Replacements in a minibinder against a VOC family protein

The starting design was a 94-residue minibinder modelled against a VOC family protein, possibly a single domain of it. Every structure and binding outcome described here was predicted by computation, and none was measured.

Target sequence: MLSMKEVTGLADLVNDLPRFIDALSAFADKLQLDLSAYHADHISLRCHQNTTADRWREGLAQCATLLNETEINGRPICLFSLNTPLSVGPLSIDLVELPYPGEKRYPHEGWEHIELVLSGGEEGFYARALAQLADEALVAPGIKLKQSSPKGEHERLPNPTLAITDGTVTIKFHPHSLRDIVASERE

Starting binder sequence: DAEESIEEIAEDLIAAVLARDKDRVLSALRQLAARGVDNPTNLELPLPEQYFALLIREREEGGENMLFVHLFVFDEDGDVVRRRAVRVPPASSR

Predicted starting complex, target first:
């Protein structure tokens, strides 16, 4: 079985990973987050063109198993289980999310965010997620916060999300893993 | 002549934090504590276009323990449109 490093179609992602890890580490330090304390659910990509997404999809199929493909607003979102987990600083992540490009353009093509699981369900979730951050981070004007409302997730297991970003990298919290979400959809 | 509900006291707390009125913040926190409510909950105003999150932490500043009360106001799109932090002494210290 191949690892990501052995797939030539994914060389740009392999080369981008050190940049993402450095940016993530610097951001986690600013938030005073110990990333090793969390279950990292997945890592997510952004691409600017469908042809790039196709190449990455074909490459990931050589080193991972496609767990799920959904279509949201006319674009595929693929979820891959890696044969060999990806080392992202202190984290070991075995799920890669590949959304095909939509209307929103992200500044960087490549690795964009990680998502961390905060157990305890939907009730009180945003307060629980905010409680993970240092007081200094909560008031810092260069750190942006955004919630994703459950009302945008029709008929699926509600999975509220708090996104925290410095503009370069994003850390997201949510109460349910993507594996649990995918499992709930197959019932 | 009924006593204020927990929801009414929480609304007073939100208003007090927005106004930076430390005495009202302290009064609301004492009332919530008397009802067994020691930490923030997610609260909605009667206007449904906004979502509020409160987080309360105790920190030491200048040799005194202080409560750091954070308020976050999210709009309908999920963006934070206001952040406010107010510091008050813990009720149990006085």
């Amino acid at each position: 079985m191949l690892s990501m490093k052995e797939v030539t179609g994914l060389a740009d992602l392999v080369n981008d990973l050190p940049r993402f890890i450095d940016a993530l580490s610097a951001f986690a330090d600013k938030l005073q987050l110990d990333l090793s304390a969390y279950h990292a659910d997945h890592i997510s990509l952004r691409c600017h063109q469908n042809t790039t997404a196709d190449r990455w999809r074909e490459g990931l199929a050589q080193c991972a198993t496609l767990l799920n493909e959904t279509e949201i607003n006319g674009r595929p979102i693929c979820l891959f289980s890696l044969n060999t987990p990806l080392s992202v600083g202190p984290l070991s992540i075995d799920l890669v999310e590949l959304p095909y490009p939509g209307e929103k353009r992200y500044p960087h093509e490549g690795w964009e965010h990680i998502e961390l699981v905060l157990s305890g369900g939907e009730e009180g979730f945003y307060a629980r997620a905010l409680a993970q951050l240092a007081d200094e981070a909560l008031v810092a004007p260069g750190i942006k916060l955004k919630q994703s409302s459950p009302k945008g997730e029709h008929e699926r297991l509600p999975n509220p999300t708090l996104a925290i970003t410095d503009g370069t990298v994003t850390i997201k919290f949510h109460p349910h893993s993507l594996r649990d979400i995918v499992a709930s959809e197959r019932e | 002549d009924a006593e204020e509900s927990i929801e009414e006291i929480a609304e007073d707390l939100i208003a007090a934090v927005l106004a930076r009125d430390k005495d009202r913040v302290l009064s609301a926190l004492r009332q919530l504590a008397a009802r067994g409510v020691d930490n923030p909950t997610n609260l909605e105003l009667p206007l449904p276009e906004q979502y509020f999150a409160l987080l309360i932490r105790e920190r030491e500043e200048g040799g005194e323990n202080m409560l750091f009360v954070h308020l976050f106001v999210f709009d309908e799109d999920g963006d934070v449109v206001r952040r406010r932090a107010v510091r008050v002494p813990p009720a149990s210290s006085r």

The binder laid its β-sheet against the target's helical and strand segments. Binder L55 and F72 packed on a nonpolar patch formed by target L130, A131, L138 and L145, with Y51 and F74 reaching target Q147. Binder R57, R59 and H70 surrounded target D135, the G78–V80 loop met the target's L145–Q147 strand, and R83 hydrogen-bonded to the target backbone. Below, positions up to 94 belong to the binder and higher ones to the target. Each variant was compared with the parent sequence, meaning the best design up to that point.

1. R59N+G78N sharply decreased predicted affinity, leaving no reliable pose. R59 had formed a salt bridge with target D135, and G78 a backbone hydrogen bond with Q147. Losing the charge or restricting the flexible glycine loop could each have been responsible. The parent sequence was kept.

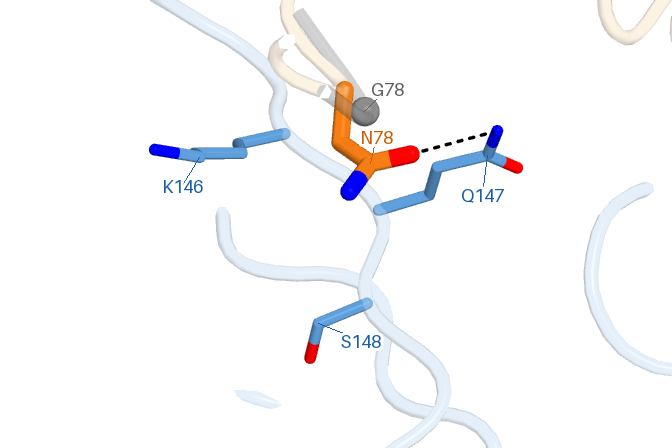
G78N near target K146, Q147 and S148, with the old side chain gray, the new one orange and target residues blue. Only one of the repeated predictions is pictured each time, with dashes for its possible hydrogen bonds; the description keeps to bonds found in a majority of the models.

2. L55R+F72W was predicted to weaken binding greatly, and the binder could not be placed with confidence. L55 had rested on target L130 and A131, and F72 on L130, L138 and L145. A charge in this nonpolar patch, a bulkier ring, or both may have been hard to accommodate.

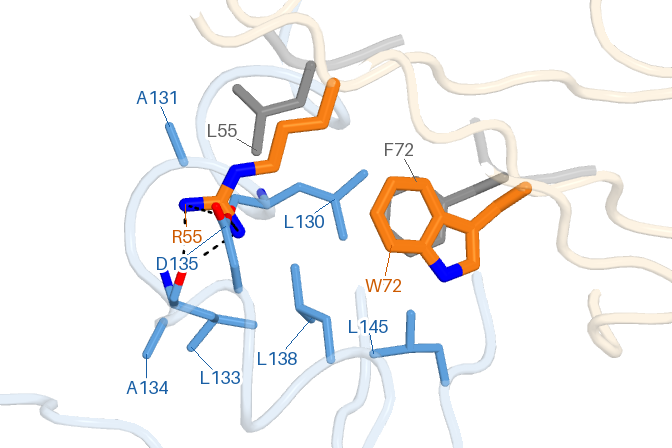
L55R+F72W near target L130, A131, L138 and L145.

3. With R57T alone, predicted affinity fell steeply and no dependable pose remained. From strand 2, R57 had hydrogen-bonded to the backbone of target A131 and L133, and both packed against D135 and paired with its charge. Short, neutral threonine presumably could not take over these roles.

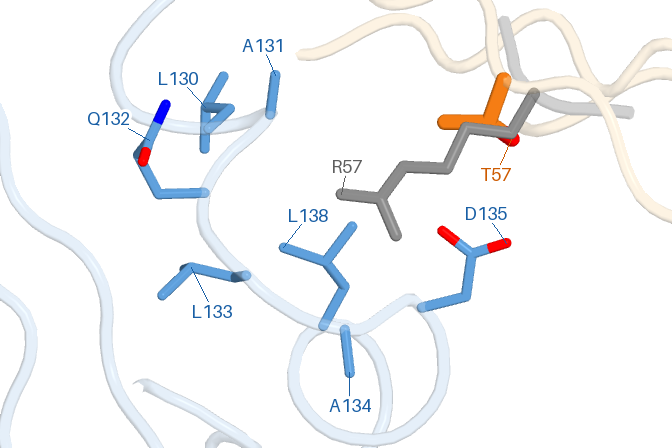
R57T near target A131, L133 and D135.

4. L55P also caused a large decrease in predicted affinity, with no trustworthy placement. Proline lacks the backbone NH used in sheet pairing, so it probably distorted strand 2 as well as removing leucine's reach toward target L130 and A131. The starting design remained the parent sequence.

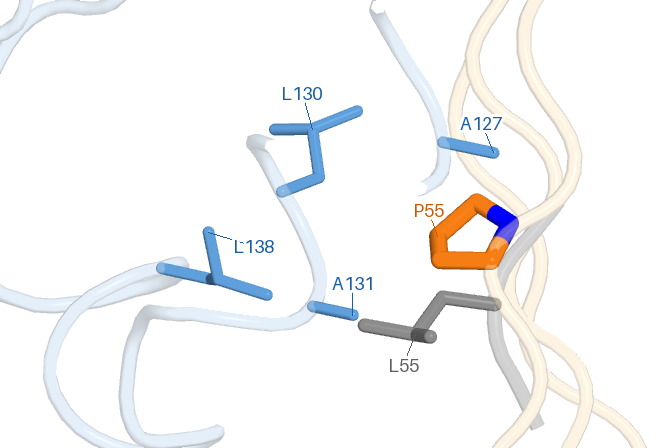
L55P near target A127, L130, A131 and L138.

5. A85P was predicted to strengthen binding and was carried forward. In strand 4, alanine had only grazed target V139, whereas proline packed against it, suggesting that the ring supplied useful nonpolar surface. F74 gained contact with Y126, and V80 with K146 and Q147, although H70 let go of D135 and R83 of the L138 backbone.

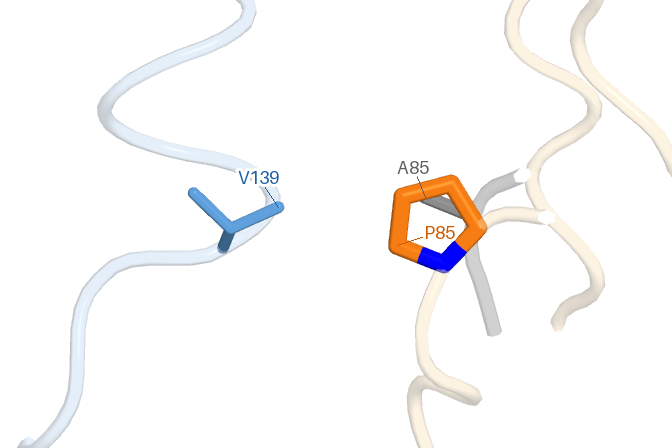
A85P beside target V139.

6. A53V+L55I increased predicted affinity and became the parent sequence. A53 had scarcely reached target L130, but valine packed on it and on A127. L55 had touched only A131 in the preceding model, while isoleucine covered A127, L130 and A131. F74 also gained L130. Both β-branched residues suit a strand and plausibly fitted the target helix more closely, though their contributions were not separated.

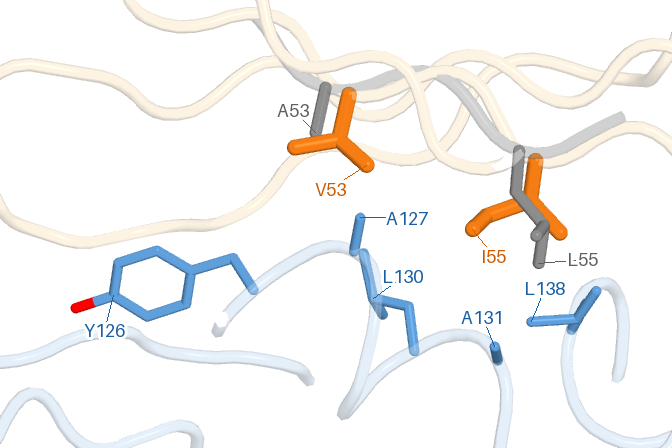
A53V+L55I near target A127, L130 and A131.

7. A33G+S93P left predicted affinity about the same and was not retained. Neither position, in helix 2 and the terminal loop, held a steady target contact before or after. Elsewhere, F68 and H70 gained contact with target D135 while V80 lost a backbone hydrogen bond to L145, with no evident net effect.

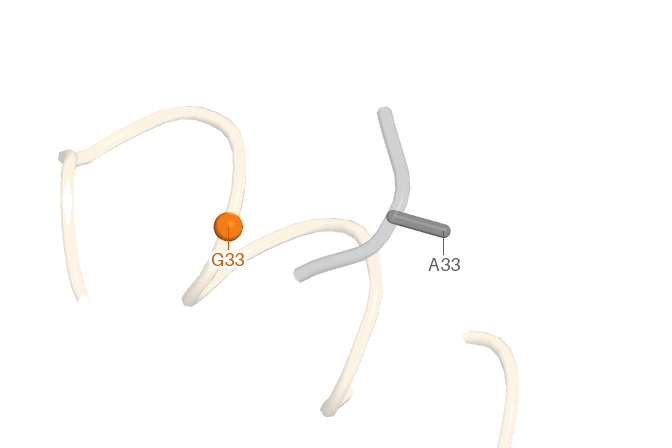
A33G, with the old binder laid onto the new pose and no target residue close enough to draw.

8. Predicted affinity decreased greatly with N42P+H70N. Proline still packed on target A127, as N42 had, but nearby E44 lost its hold on that residue and its hydrogen bonds to the Y126 and A127 backbone. Position 70 gave up packing on L138 and only brushed D135. Proline may have disturbed strand 1, and a new R59–E136 salt bridge evidently did not compensate.

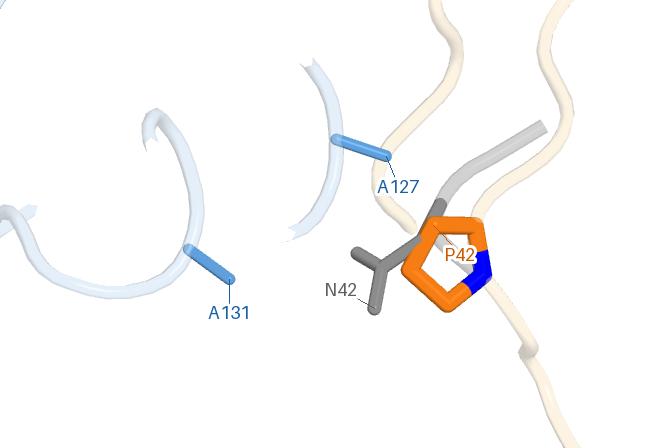
N42P near target A127 and A131.

9. F72M+R82E made little difference to predicted binding, and the parent sequence stayed. Methionine kept target L130 and L138 but lost L145. In the parent model, R82 had hydrogen-bonded to the backbone of A137, L138, A140 and I143 and packed on I143 and L145; glutamate made no lasting contact. Gains by Y51, I55 and H70 may have offset this, but the contacts did not fully explain the tolerance.

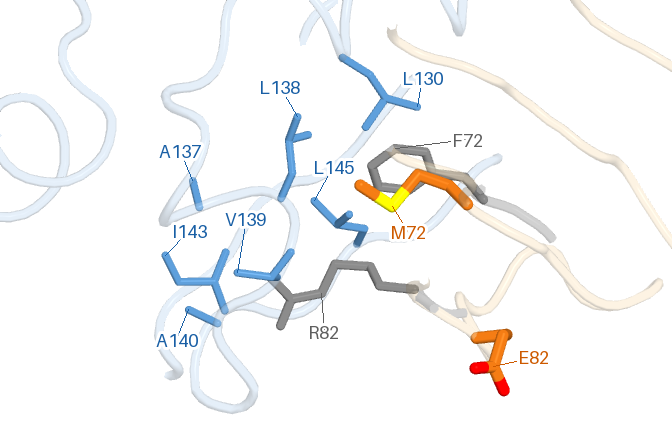
F72M+R82E near target L130, L138, I143 and L145.

10. F72N was predicted to weaken binding. Asparagine retained target L130 but lost L138 and L145, while H70 regained its hydrogen bond to D135. Given the tolerance of methionine, this position probably needed nonpolar bulk more than an aromatic ring.

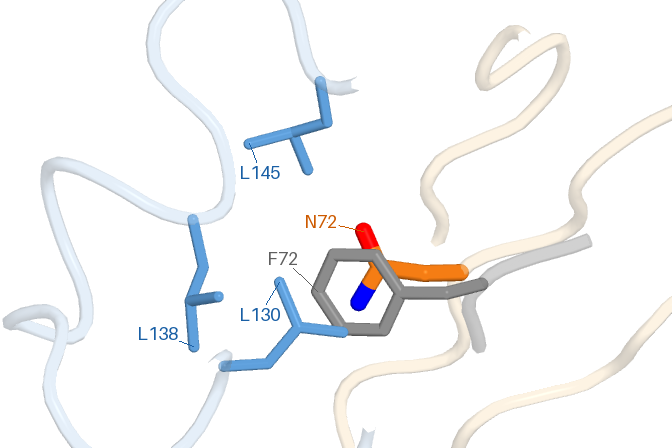
F72N near target L130, L138 and L145.

11. H70N on its own decreased predicted affinity and was dropped. Histidine had packed on target L138, which asparagine hardly reached, so lost packing was a likely cause in this background. The decrease was smaller than in variant 8, suggesting that N42P had added a cost there.

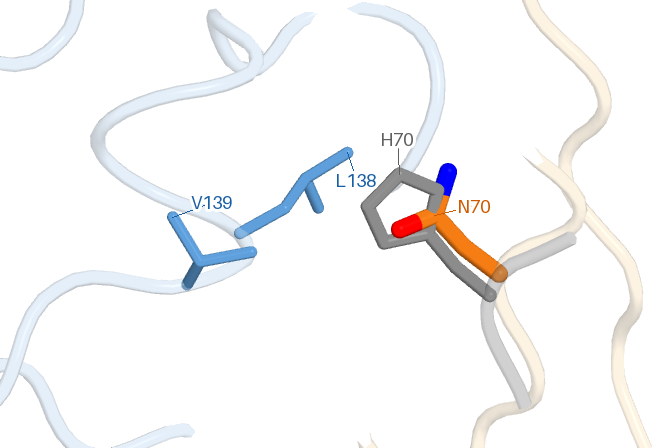
H70N near target L138 and V139.

12. For E44K+F72Y, predicted binding was far weaker and the pose became uncertain. E44 had packed on target G124 and A127 and hydrogen-bonded to the Y126 and A127 backbone. Glutamate can accept bonds from the exposed NH groups at the start of a helix, which lysine cannot. Tyrosine also brought a hydroxyl toward L130, L138 and L145, so either replacement could have contributed.

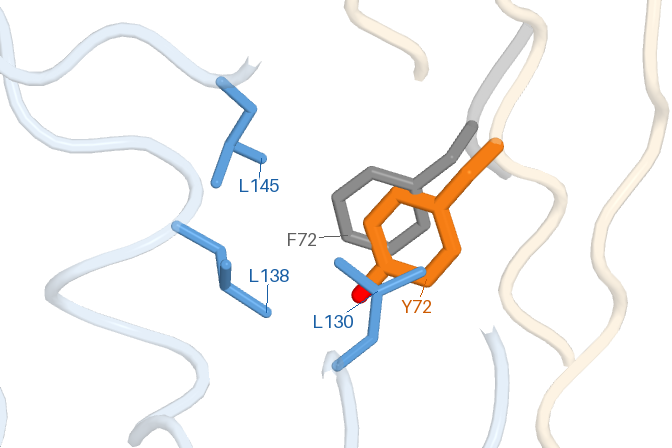
F72Y near target L130, L138 and L145.

13. I9L left predicted affinity essentially unchanged and was not adopted. Neither side chain engaged the target steadily from helix 1, and the only loss was V80 packing on target Q147.

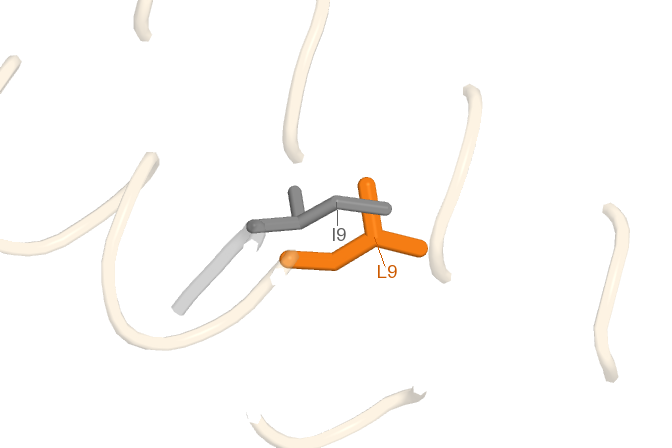
I9L, with no target residue close enough to draw.

14. R30E likewise had no clear effect on predicted binding, so the parent sequence stood. The charge reversal lay in helix 2, without steady target contact before or after. Packing gained by Y51, V53 and I55 was accompanied by losses at F74 and V80.

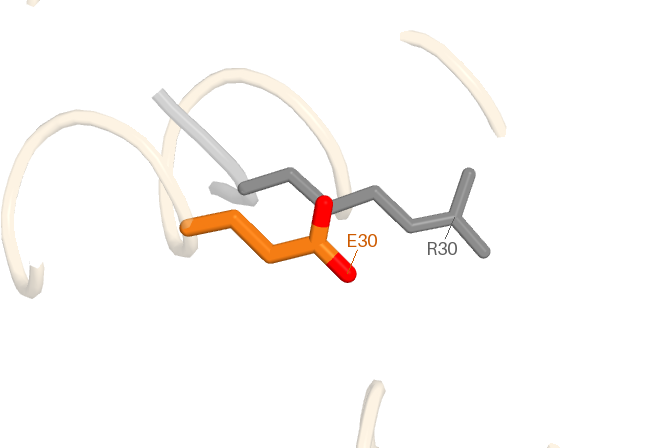
R30E, with no target residue near enough to be shown.

15. F74Y produced a large decrease in predicted affinity. Phenylalanine had packed on target Y126, L130 and Q147, but tyrosine kept only Q147, and V80 lost packing on the target strand. The added hydroxyl was probably a poor fit for this largely nonpolar site. New hydrogen bonds from H70 and R83 did not make up for it.

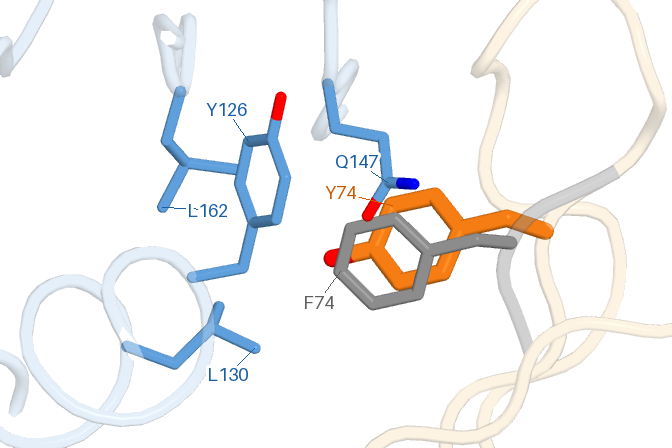
F74Y near target Y126, L130, Q147 and L162.

16. E44L+V53G was predicted to weaken binding severely, with no credible pose. Leucine could not reproduce the hydrogen bonds from E44 to the target backbone, and glycine removed the side chain that had covered A127 and L130. Either loss might have unseated the binder from the helix.

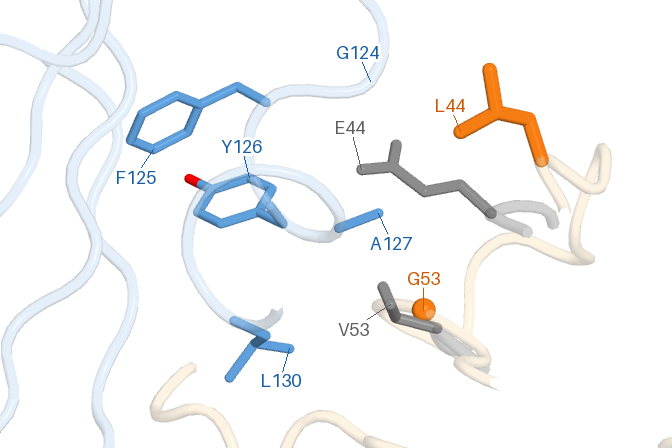
E44L+V53G near target G124, Y126, A127 and L130, with the variant laid onto the earlier design's pose.

17. H70N+F72L increased predicted affinity and became the parent sequence. N70 kept histidine's packing on target L138 and added a hydrogen bond to D135. L72 held L130 and L138 but gave up L145. Y51 gained Q147, I55 gained L138 and R59 formed a salt bridge with E136, while N42, F74 and V80 lost some packing. Because H70N alone had been unfavorable, the smaller leucine may have let its neighbors settle closer, though F72L was never tested alone.

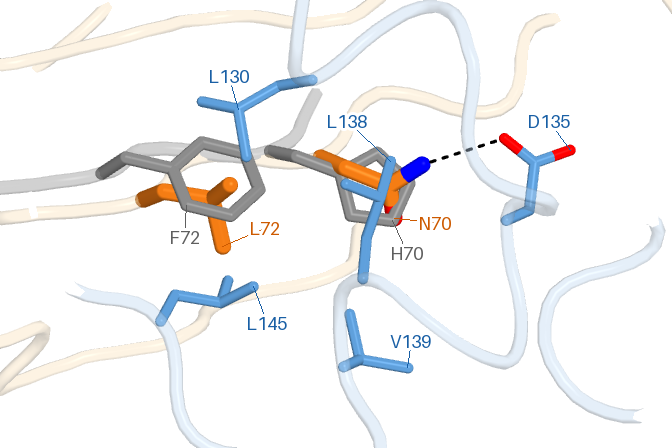
H70N+F72L near target L130, D135, L138 and L145.

Variant 17 was the best overall, carrying A53V+L55I+H70N+F72L+A85P. It had a confidently modelled interface and was predicted to bind far more strongly than the starting design.

Final binder sequence: DAEESIEEIAEDLIAAVLARDKDRVLSALRQLAARGVDNPTNLELPLPEQYFVLIIREREEGGENMLFVNLLVFDEDGDVVRRRPVRVPPASSR

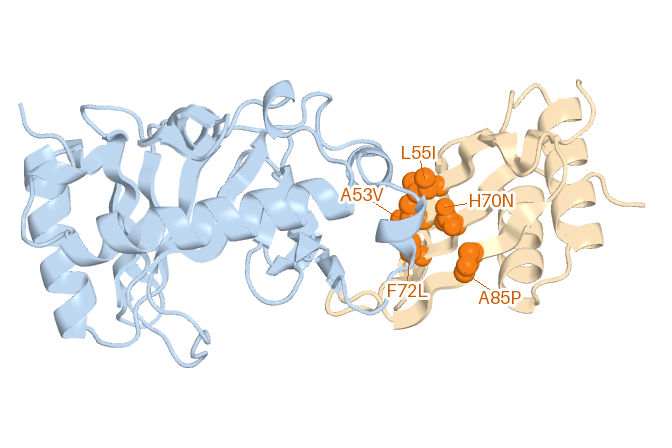
The whole final complex, with the target pale blue, the binder pale orange and side chains that differ from the start as orange spheres.

For this target, the predictions favored a nonpolar sheet face over A127, L130, A131 and L138: β-branched residues at binder 53 and 55, a medium-sized hydrophobic residue at 72, and phenylalanine at 74. Proline at 85 extended the packing to target V139.

Around that core, they favored arginine at 57 for target D135 and the adjacent backbone, and asparagine at 70 when paired with L72. The best model also kept E44 at the start of the target helix, R59 by D135 and E136, R83 against the backbone, and the G78–V80 loop along L145–Q147, although none of these was tested alone.

The clearest things to avoid were proline at 55, threonine at 57, asparagine at 72 and tyrosine at 74. Charge at 55, larger aromatics at 72, glycine at 53, proline at 42 and replacements of E44, R59 or G78 were disfavored only in pairs, so their individual costs remained uncertain. Replacements away from the interface brought no predicted gain.